# Mutating a minibinder against Spiroplasma thioredoxin

Target, thioredoxin from Spiroplasma: MSNILKVSKNDELDKAIQENKYVVLDFYADWCGPCKALAPVIQDVSKELDDVTFIKIDVDHAEELKNLFKISSIPTLVYFKNGQEVNKTFGFIPKPTLLNNVNNLKSDNK

Starting binder, a 75-residue minibinder: SERLRRMFERYDRIAAILYDAQKRLYKRKKELKREGKEGSEEYKRVKRLMAIVFNLQMITFQILNTLYDLINAAD

Predicted starting complex, target first:
């Protein structure tokens, strides 16, 4: 149904990023209000786009990944194409914005 | 563009401060709830502070996204 994974370890994350053409990381925590608002937006987009893999990373249970990506605020979305980071957004974004960002990943030339 | 990157760094530090503040306030709110103090003045103050931090986070996010986009367009 949805392509949403939960990851807490670096090797697990690296594998997912390399094996999937379009990946969006969502760094979040349970205490984060804007993160709670973003979760249903991600759910909706994941149901509409079956070729994008969303990876949720709980910063309270994935300290290594939080530090590796130098996450200073949440939610933070990190966008990957063919294993390479190509975009980043900070804080809550509404569904039309997330759709636009993901569709820009697929447009190949930016 | 060195100016834009310095500005991004400044707001990124503000975001980190707000992140830590929200985390501590949430923790304090949970503690007060566990102690049965949801009606206390301290609990009301913590909730009010969490709302203020939330609003500052939203402003900071807008600034960071704008700066990120401007920096990348200049490159």
């Amino acid at each position: 149904m949805s392509n949403i994974l939960k990851v807490s370890k670096n090797d697990e994350l690296d594998k997912a990023i390399q094996e999937n053409k379009y990946v969006v990381l969502d760094f979040y925590a349970d205490w984060c209000g804007p993160c709670k608002a973003l979760a249903p937006v991600i759910q909706d987009v994941s149901k509409e786009l079956d070729d994008v893999t969303f990876i949720k990373i709980d910063v309270d249970h994935a300290e290594e990944l939080k530090n590796l990506f130098k996450i200073s605020s949440i939610p933070t979305l990190v966008y990957f194409k063919n294993g390479q980071e190509v975009n980043k957004t900070f804080g809550f974004i509404p569904k039309p914005t997330l759709l636009n960002n993901v569709n820009n990943l697929k447009s190949d030339n930016k | 563009s060195e100016r834009l990157r310095r500005m991004f760094e400044r707001y990124d530090r503000i975001a980190a401060i707000l992140y830590d503040a929200q985390k501590r306030l949430y923790k304090r709110k949970k503690e007060l709830k566990r102690e049965g103090k949801e009606g206390s003045e301290e609990y009301k103050r913590v909730k009010r502070l969490m709302a203020i931090v939330f609003n500052l986070q939203m402003i900071t996010f807008q600034i960071l996204n704008t700066l990120y986009d401007l920096i990348n367009a200049a490159d």

The site on the target includes W31, P34 and D60, a loop carrying S72 and S73, and a strand running through K88 and F90. The binder meets it with two helices. All structures and binding effects described here are computed, not measured.

Each candidate mutates the working design, the best binder so far, and is compared with it.

## F to H at position 61

The binder's F61, in helix 2, rests against target S73, F90 and G91. What happens to binding with histidine here?

Prediction: Binding increases.

H61 keeps those contacts and adds a hydrogen bond to S73. A ring that can also pair with a serine hydroxyl probably suits this partly polar spot. This candidate becomes the working design.

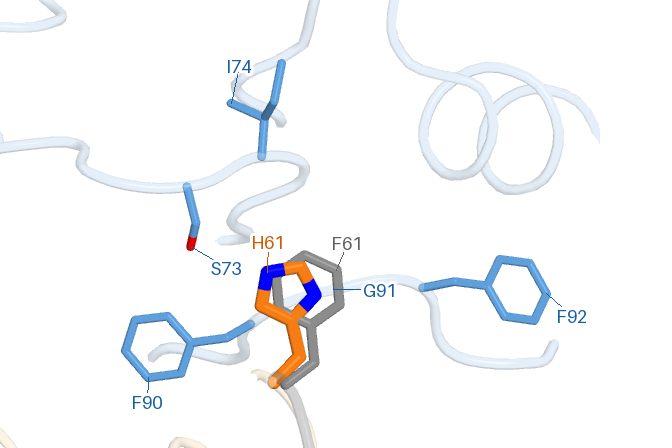
F to H at binder position 61 near target S73, F90 and G91, with the old side chain gray, the new one orange and target residues blue. The close-ups each come from a single predicted structure, whose polar contacts are dashed; only those that persist from model to model count as bonds in the text.

## F to V at position 8, Q to R at position 22

In helix 1, F8 touches target F90 and Q22 touches target W31. Is changing both a gain, a loss or a wash?

Prediction: A large loss.

The model cannot place this binder with confidence. Valine may be too short to reach F90, or arginine may fit poorly beside W31; the two effects cannot be separated.

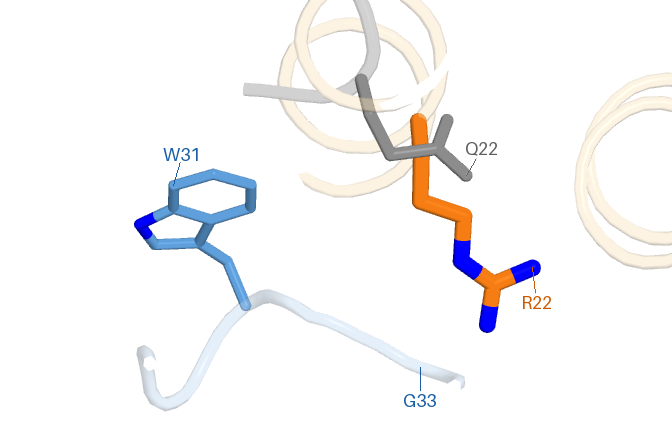
Q to R at binder position 22, near target W31 and G33.

## K to L at position 23, F to Y at position 54

K23, in helix 1, lies against target W31 and forms a salt bridge with target D60. F54, in helix 2, meets target P34. Do these mutations cost affinity?

Prediction: No, affinity rises.

L23 still touches W31 but gives up the salt bridge, while Y54 stays on P34. Leucine against tryptophan and an aromatic ring against proline are both reasonable pairings, but the contacts do not explain the gain. Both mutations carry forward.

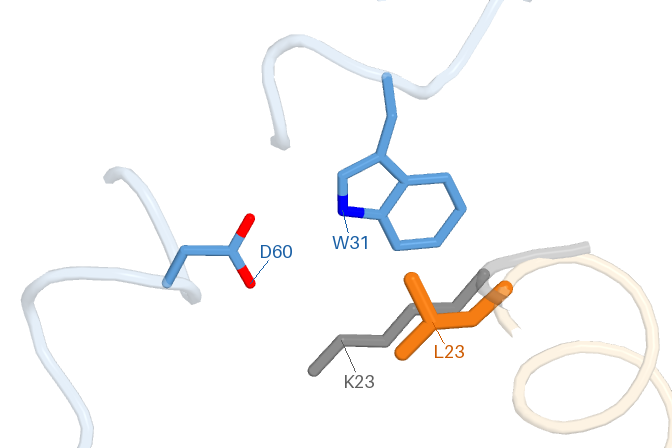
K to L at binder position 23, near target W31 and D60.

## L to K at position 23, Q to E at position 57

L23 touches target W31, while Q57, in helix 2, has no lasting target contact. How does binding respond?

Prediction: Binding increases.

Lysine lays its hydrocarbon stem on W31 and restores the salt bridge to target D60. That is a plausible cause, although E57, still without a stable contact, may contribute. The working design now carries K23, Y54, E57 and H61.

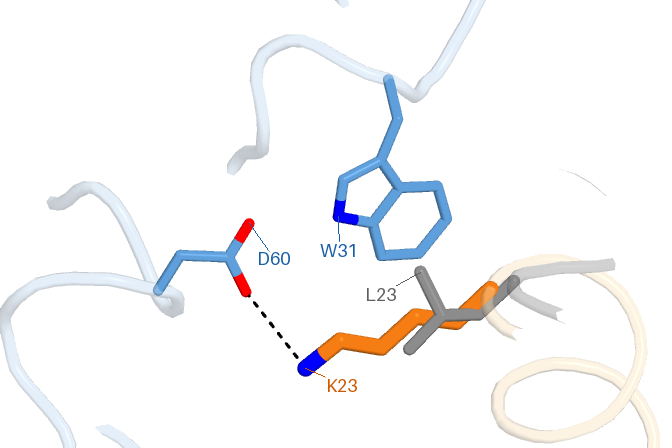
L to K at binder position 23, near target W31 and D60.

## D to Q at position 12, Y to H at position 68

D12, in helix 1, hydrogen-bonds to target S72. Y68, in helix 2, covers target N87, K88 and F90 and hydrogen-bonds to the K88 backbone. Gain, loss or wash?

Prediction: A large loss.

Q12 only grazes S72, and H68 keeps the packing without the hydrogen bond. A new backbone hydrogen bond between binder A16 and S72 apparently cannot offset the two that vanish.

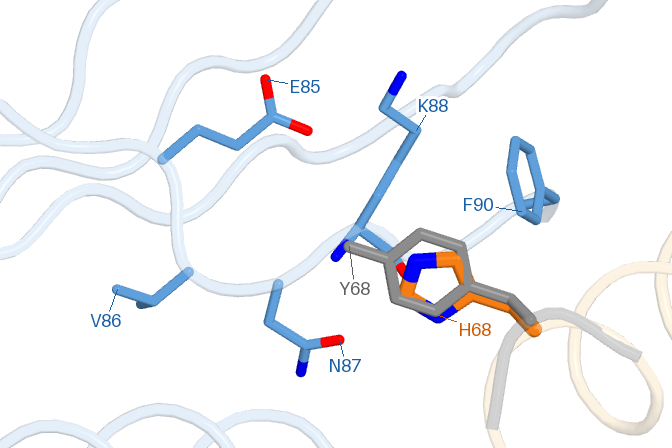
Y to H at binder position 68, near target N87, K88 and F90.

## N to F at position 65

N65, in helix 2, sits against target F90 and hydrogen-bonds to its backbone. Does phenylalanine cost affinity?

Prediction: Yes, affinity falls sharply.

No reliable bound arrangement emerges. Phenylalanine is bulkier and cannot make that hydrogen bond, so it probably crowds the strand and leaves a backbone group without a partner.

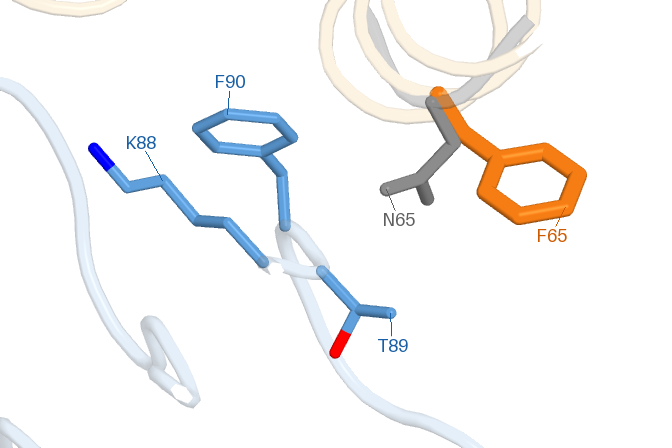
N to F at binder position 65, laid onto the earlier design's pose, near target K88, T89 and F90.

## Y to F at position 54, Y to H at position 68

Y54 touches target P34, and Y68 lies along target N87, K88 and F90, bonded to the K88 backbone. What happens when both tyrosines go?

Prediction: Binding decreases greatly.

Both replacements keep their packing, but H68 lacks the hydrogen bond. That may explain part of the drop; the contacts reveal no role for the hydroxyl of Y54.

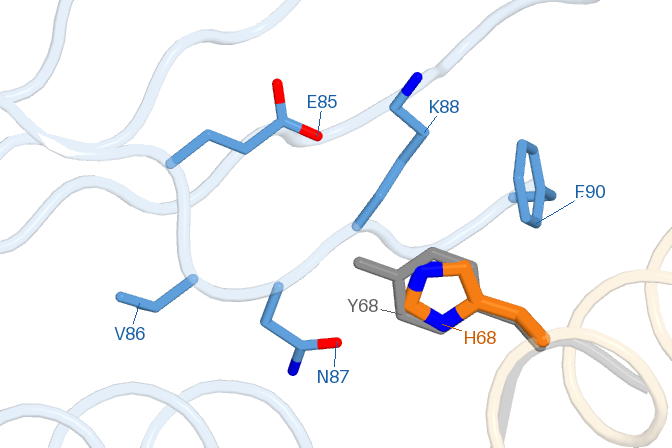
Y to H at binder position 68, near target N87, K88 and F90.

## D to Q at position 12

D12 hydrogen-bonds to target S72. Is glutamine alone a gain, a loss or a wash?

Prediction: A loss.

Q12 hardly reaches S72. Binder A16 gains a backbone hydrogen bond to that serine, but H61 loses its bond to target S73. The short, charged aspartate seems to help hold this loop in register with both helices.

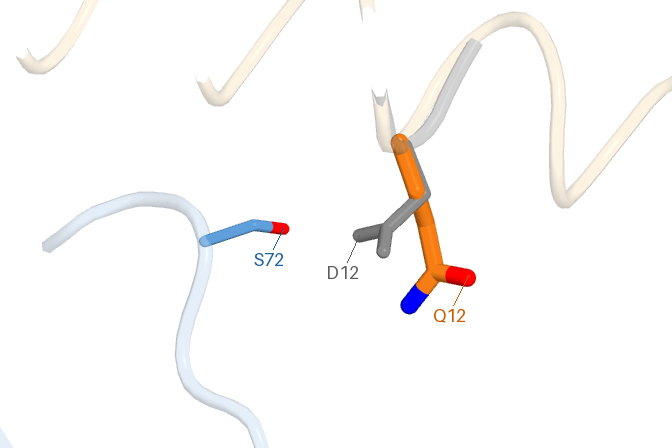
D to Q at binder position 12, near target S72.

## D to Q at position 12, Y to F at position 54

D12 bonds to target S72, and Y54 rests on target P34. Do we lose affinity by changing both?

Prediction: Yes, affinity falls.

F54 stays on P34, and the loop contacts shift as they do with Q12 alone. The outcome is similar too, so removing the hydroxyl shows no clear extra cost here.

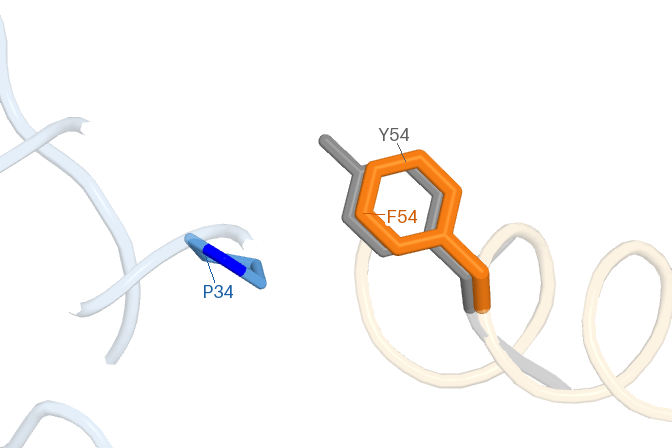
Y to F at binder position 54, near target P34.

## Q to S at position 22, Y to H at position 68

Q22 touches target W31, while Y68 spans target N87, K88 and F90 and bonds to the K88 backbone. What does this pair do to binding?

Prediction: Binding stays about the same.

S22 still meets W31, and H68 retains only F90. New contacts join binder Y54 to target G33, binder M58 to target F92, and binder N65 to target T89. These may compensate for what position 68 loses. The working design is unchanged.

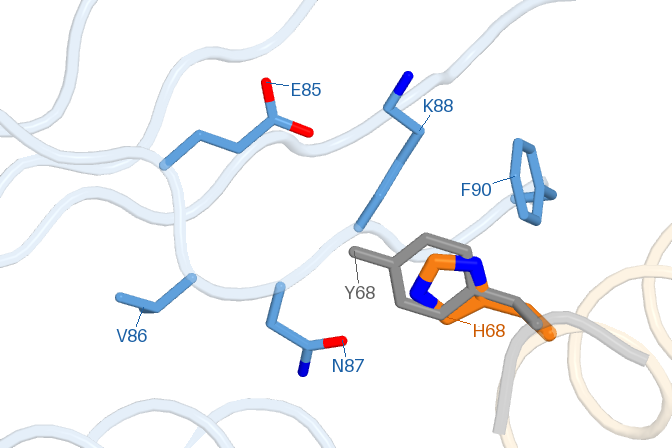
Y to H at binder position 68, near target N87, K88 and F90.

## L to E at position 64, D to E at position 75

L64, in helix 2, touches target F90. D75, at the binder's tail, has no regular partner on the target. Gain, loss or wash?

Prediction: A wash.

E64 still contacts F90, E75 remains free, and H61 loses its packing against target S73. Glutamate's hydrocarbon stem may stand in for leucine. Neither mutation is kept.

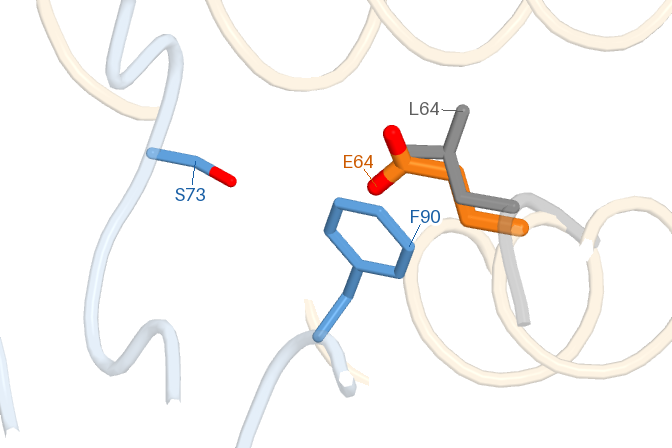
L to E at binder position 64, near target S73 and F90.

## Y to H at position 68

Y68 packs along target N87, K88 and F90 and bonds to the K88 backbone. Does histidine alone cost affinity?

Prediction: Yes, affinity falls.

The packing survives but the hydrogen bond does not, probably because histidine lacks tyrosine's reach. This suggests that S22 offsets a real cost when the two are paired.

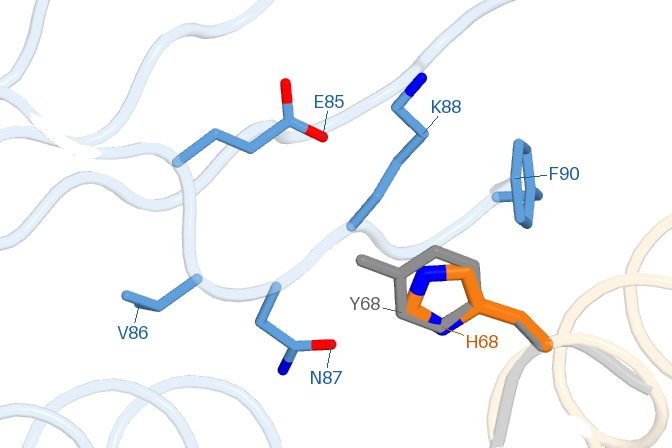
Y to H at binder position 68, near target N87, K88 and F90.

## Y to F at position 54, H to F at position 61

Y54 contacts target P34. H61 touches target S73, F90 and G91 and hydrogen-bonds to S73. What happens if both revert to phenylalanine?

Prediction: Binding decreases greatly.

The packing partners stay, but the bond to S73 disappears. This fits the earlier benefit of histidine, though position 54 may share in the loss.

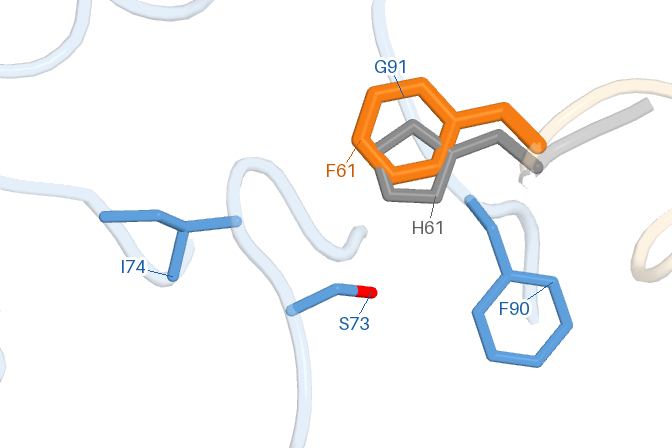
H to F at binder position 61, near target S73, F90 and G91.

## R to K at position 5

R5, in helix 1, makes no persistent target contact. Is lysine a gain, a loss or a wash?

Prediction: A wash.

K5 also stays clear of the target and keeps the positive charge, so the interface probably changes little. The working design retains R5.

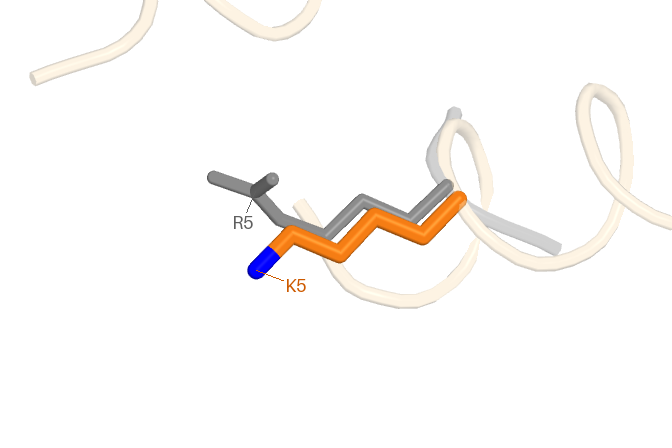
R to K at binder position 5, with no target residue close enough to draw.

## H to E at position 61, N to L at position 65

H61 hydrogen-bonds to target S73 and N65 to the backbone of target F90; both touch F90. Does replacing them cost affinity?

Prediction: Yes, affinity falls sharply.

The binder's placement becomes uncertain. Leucine cannot make asparagine's hydrogen bond, and glutamate puts a charge where a ring packed. Either could be responsible.

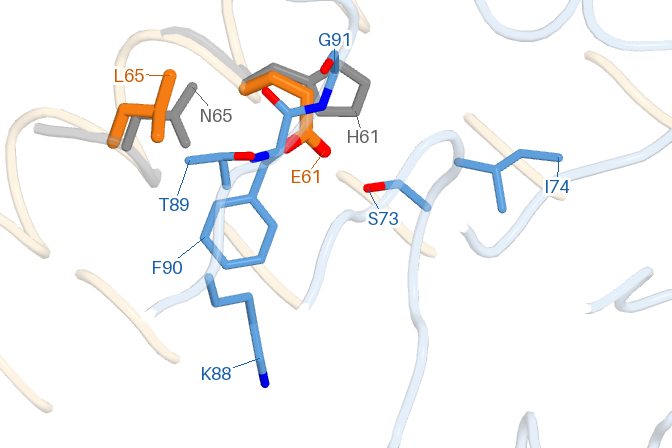
H to E at binder position 61 and N to L at position 65, laid onto the earlier design's pose, near target S73 and F90.

## D to W at position 12, L to Y at position 64

D12 bonds to target S72, and L64 leans on target F90. What do two aromatic replacements do to binding?

Prediction: Binding decreases greatly.

The model finds no dependable fit. Tryptophan removes the carboxylate that pairs with S72, and either large ring might crowd the interface.

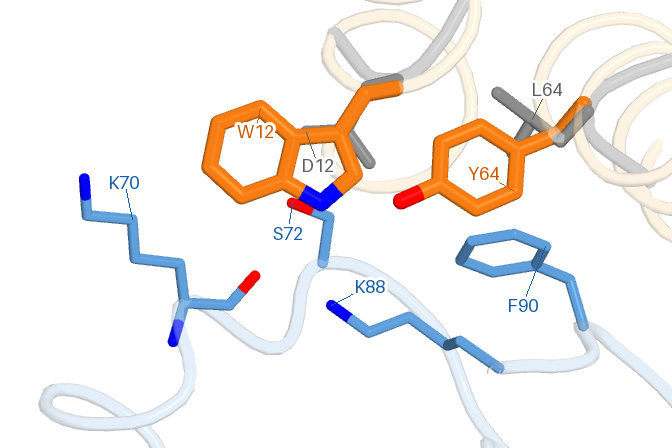
D to W at binder position 12 and L to Y at position 64, laid onto the earlier design's pose, near target S72 and F90.

## K to A at position 23, H to N at position 61

K23 touches target W31 and pairs with target D60. H61 bonds to target S73 and packs against S73, F90 and G91. Gain, loss or wash?

Prediction: A loss.

A23 still touches W31 but forms no salt bridge. N61 keeps the hydrogen bond and the F90 and G91 contacts, yet no longer packs against S73. Either loss could account for the decline.

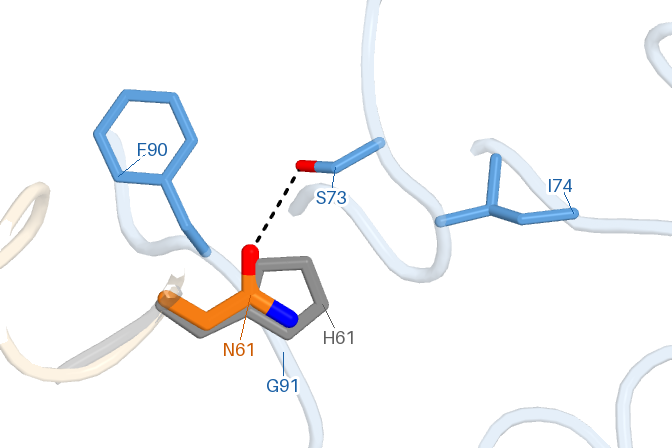
H to N at binder position 61, near target S73, F90 and G91.

## The final design

The best design comes from the fourth candidate and is predicted to bind far better than the start, with a confidently modelled interface. It carries F to Y at position 54, Q to E at position 57 and F to H at position 61.

Final binder: SERLRRMFERYDRIAAILYDAQKRLYKRKKELKREGKEGSEEYKRVKRLMAIVYNLEMITHQILNTLYDLINAAD

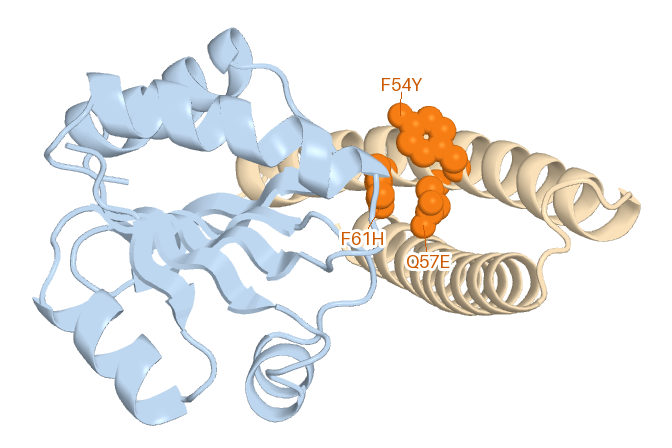
The final complex, with the target pale blue, the binder pale orange and side chains that differ from the start as orange spheres.

## What this target wants

The predictions favor side chains that pack and hydrogen-bond at once. Binder H61 does this at target S73, N65 at F90, and Y68 at K88, the last two bonding to the strand's backbone. Aspartate is favored at binder position 12, opposite target S72.

Around these, binder F8 and L64 cover target F90, while binder Y19, Q22, K23 and Y26 surround target W31, with K23 also reaching target D60. An aromatic ring at binder position 54 meets target P34. Y54, E57 and K23 appear in improved candidates, but none is tested alone.

The predictions argue against hydrophobic replacements for N65, a return to phenylalanine at 61, and glutamine at 12. Histidine at 68 is disfavored too, breaking even only alongside S22. Large rings at 12 and 64 together, or V8 with R22, also fare badly, while the changes tried at 5, and at 64 with 75, offer no predicted gain.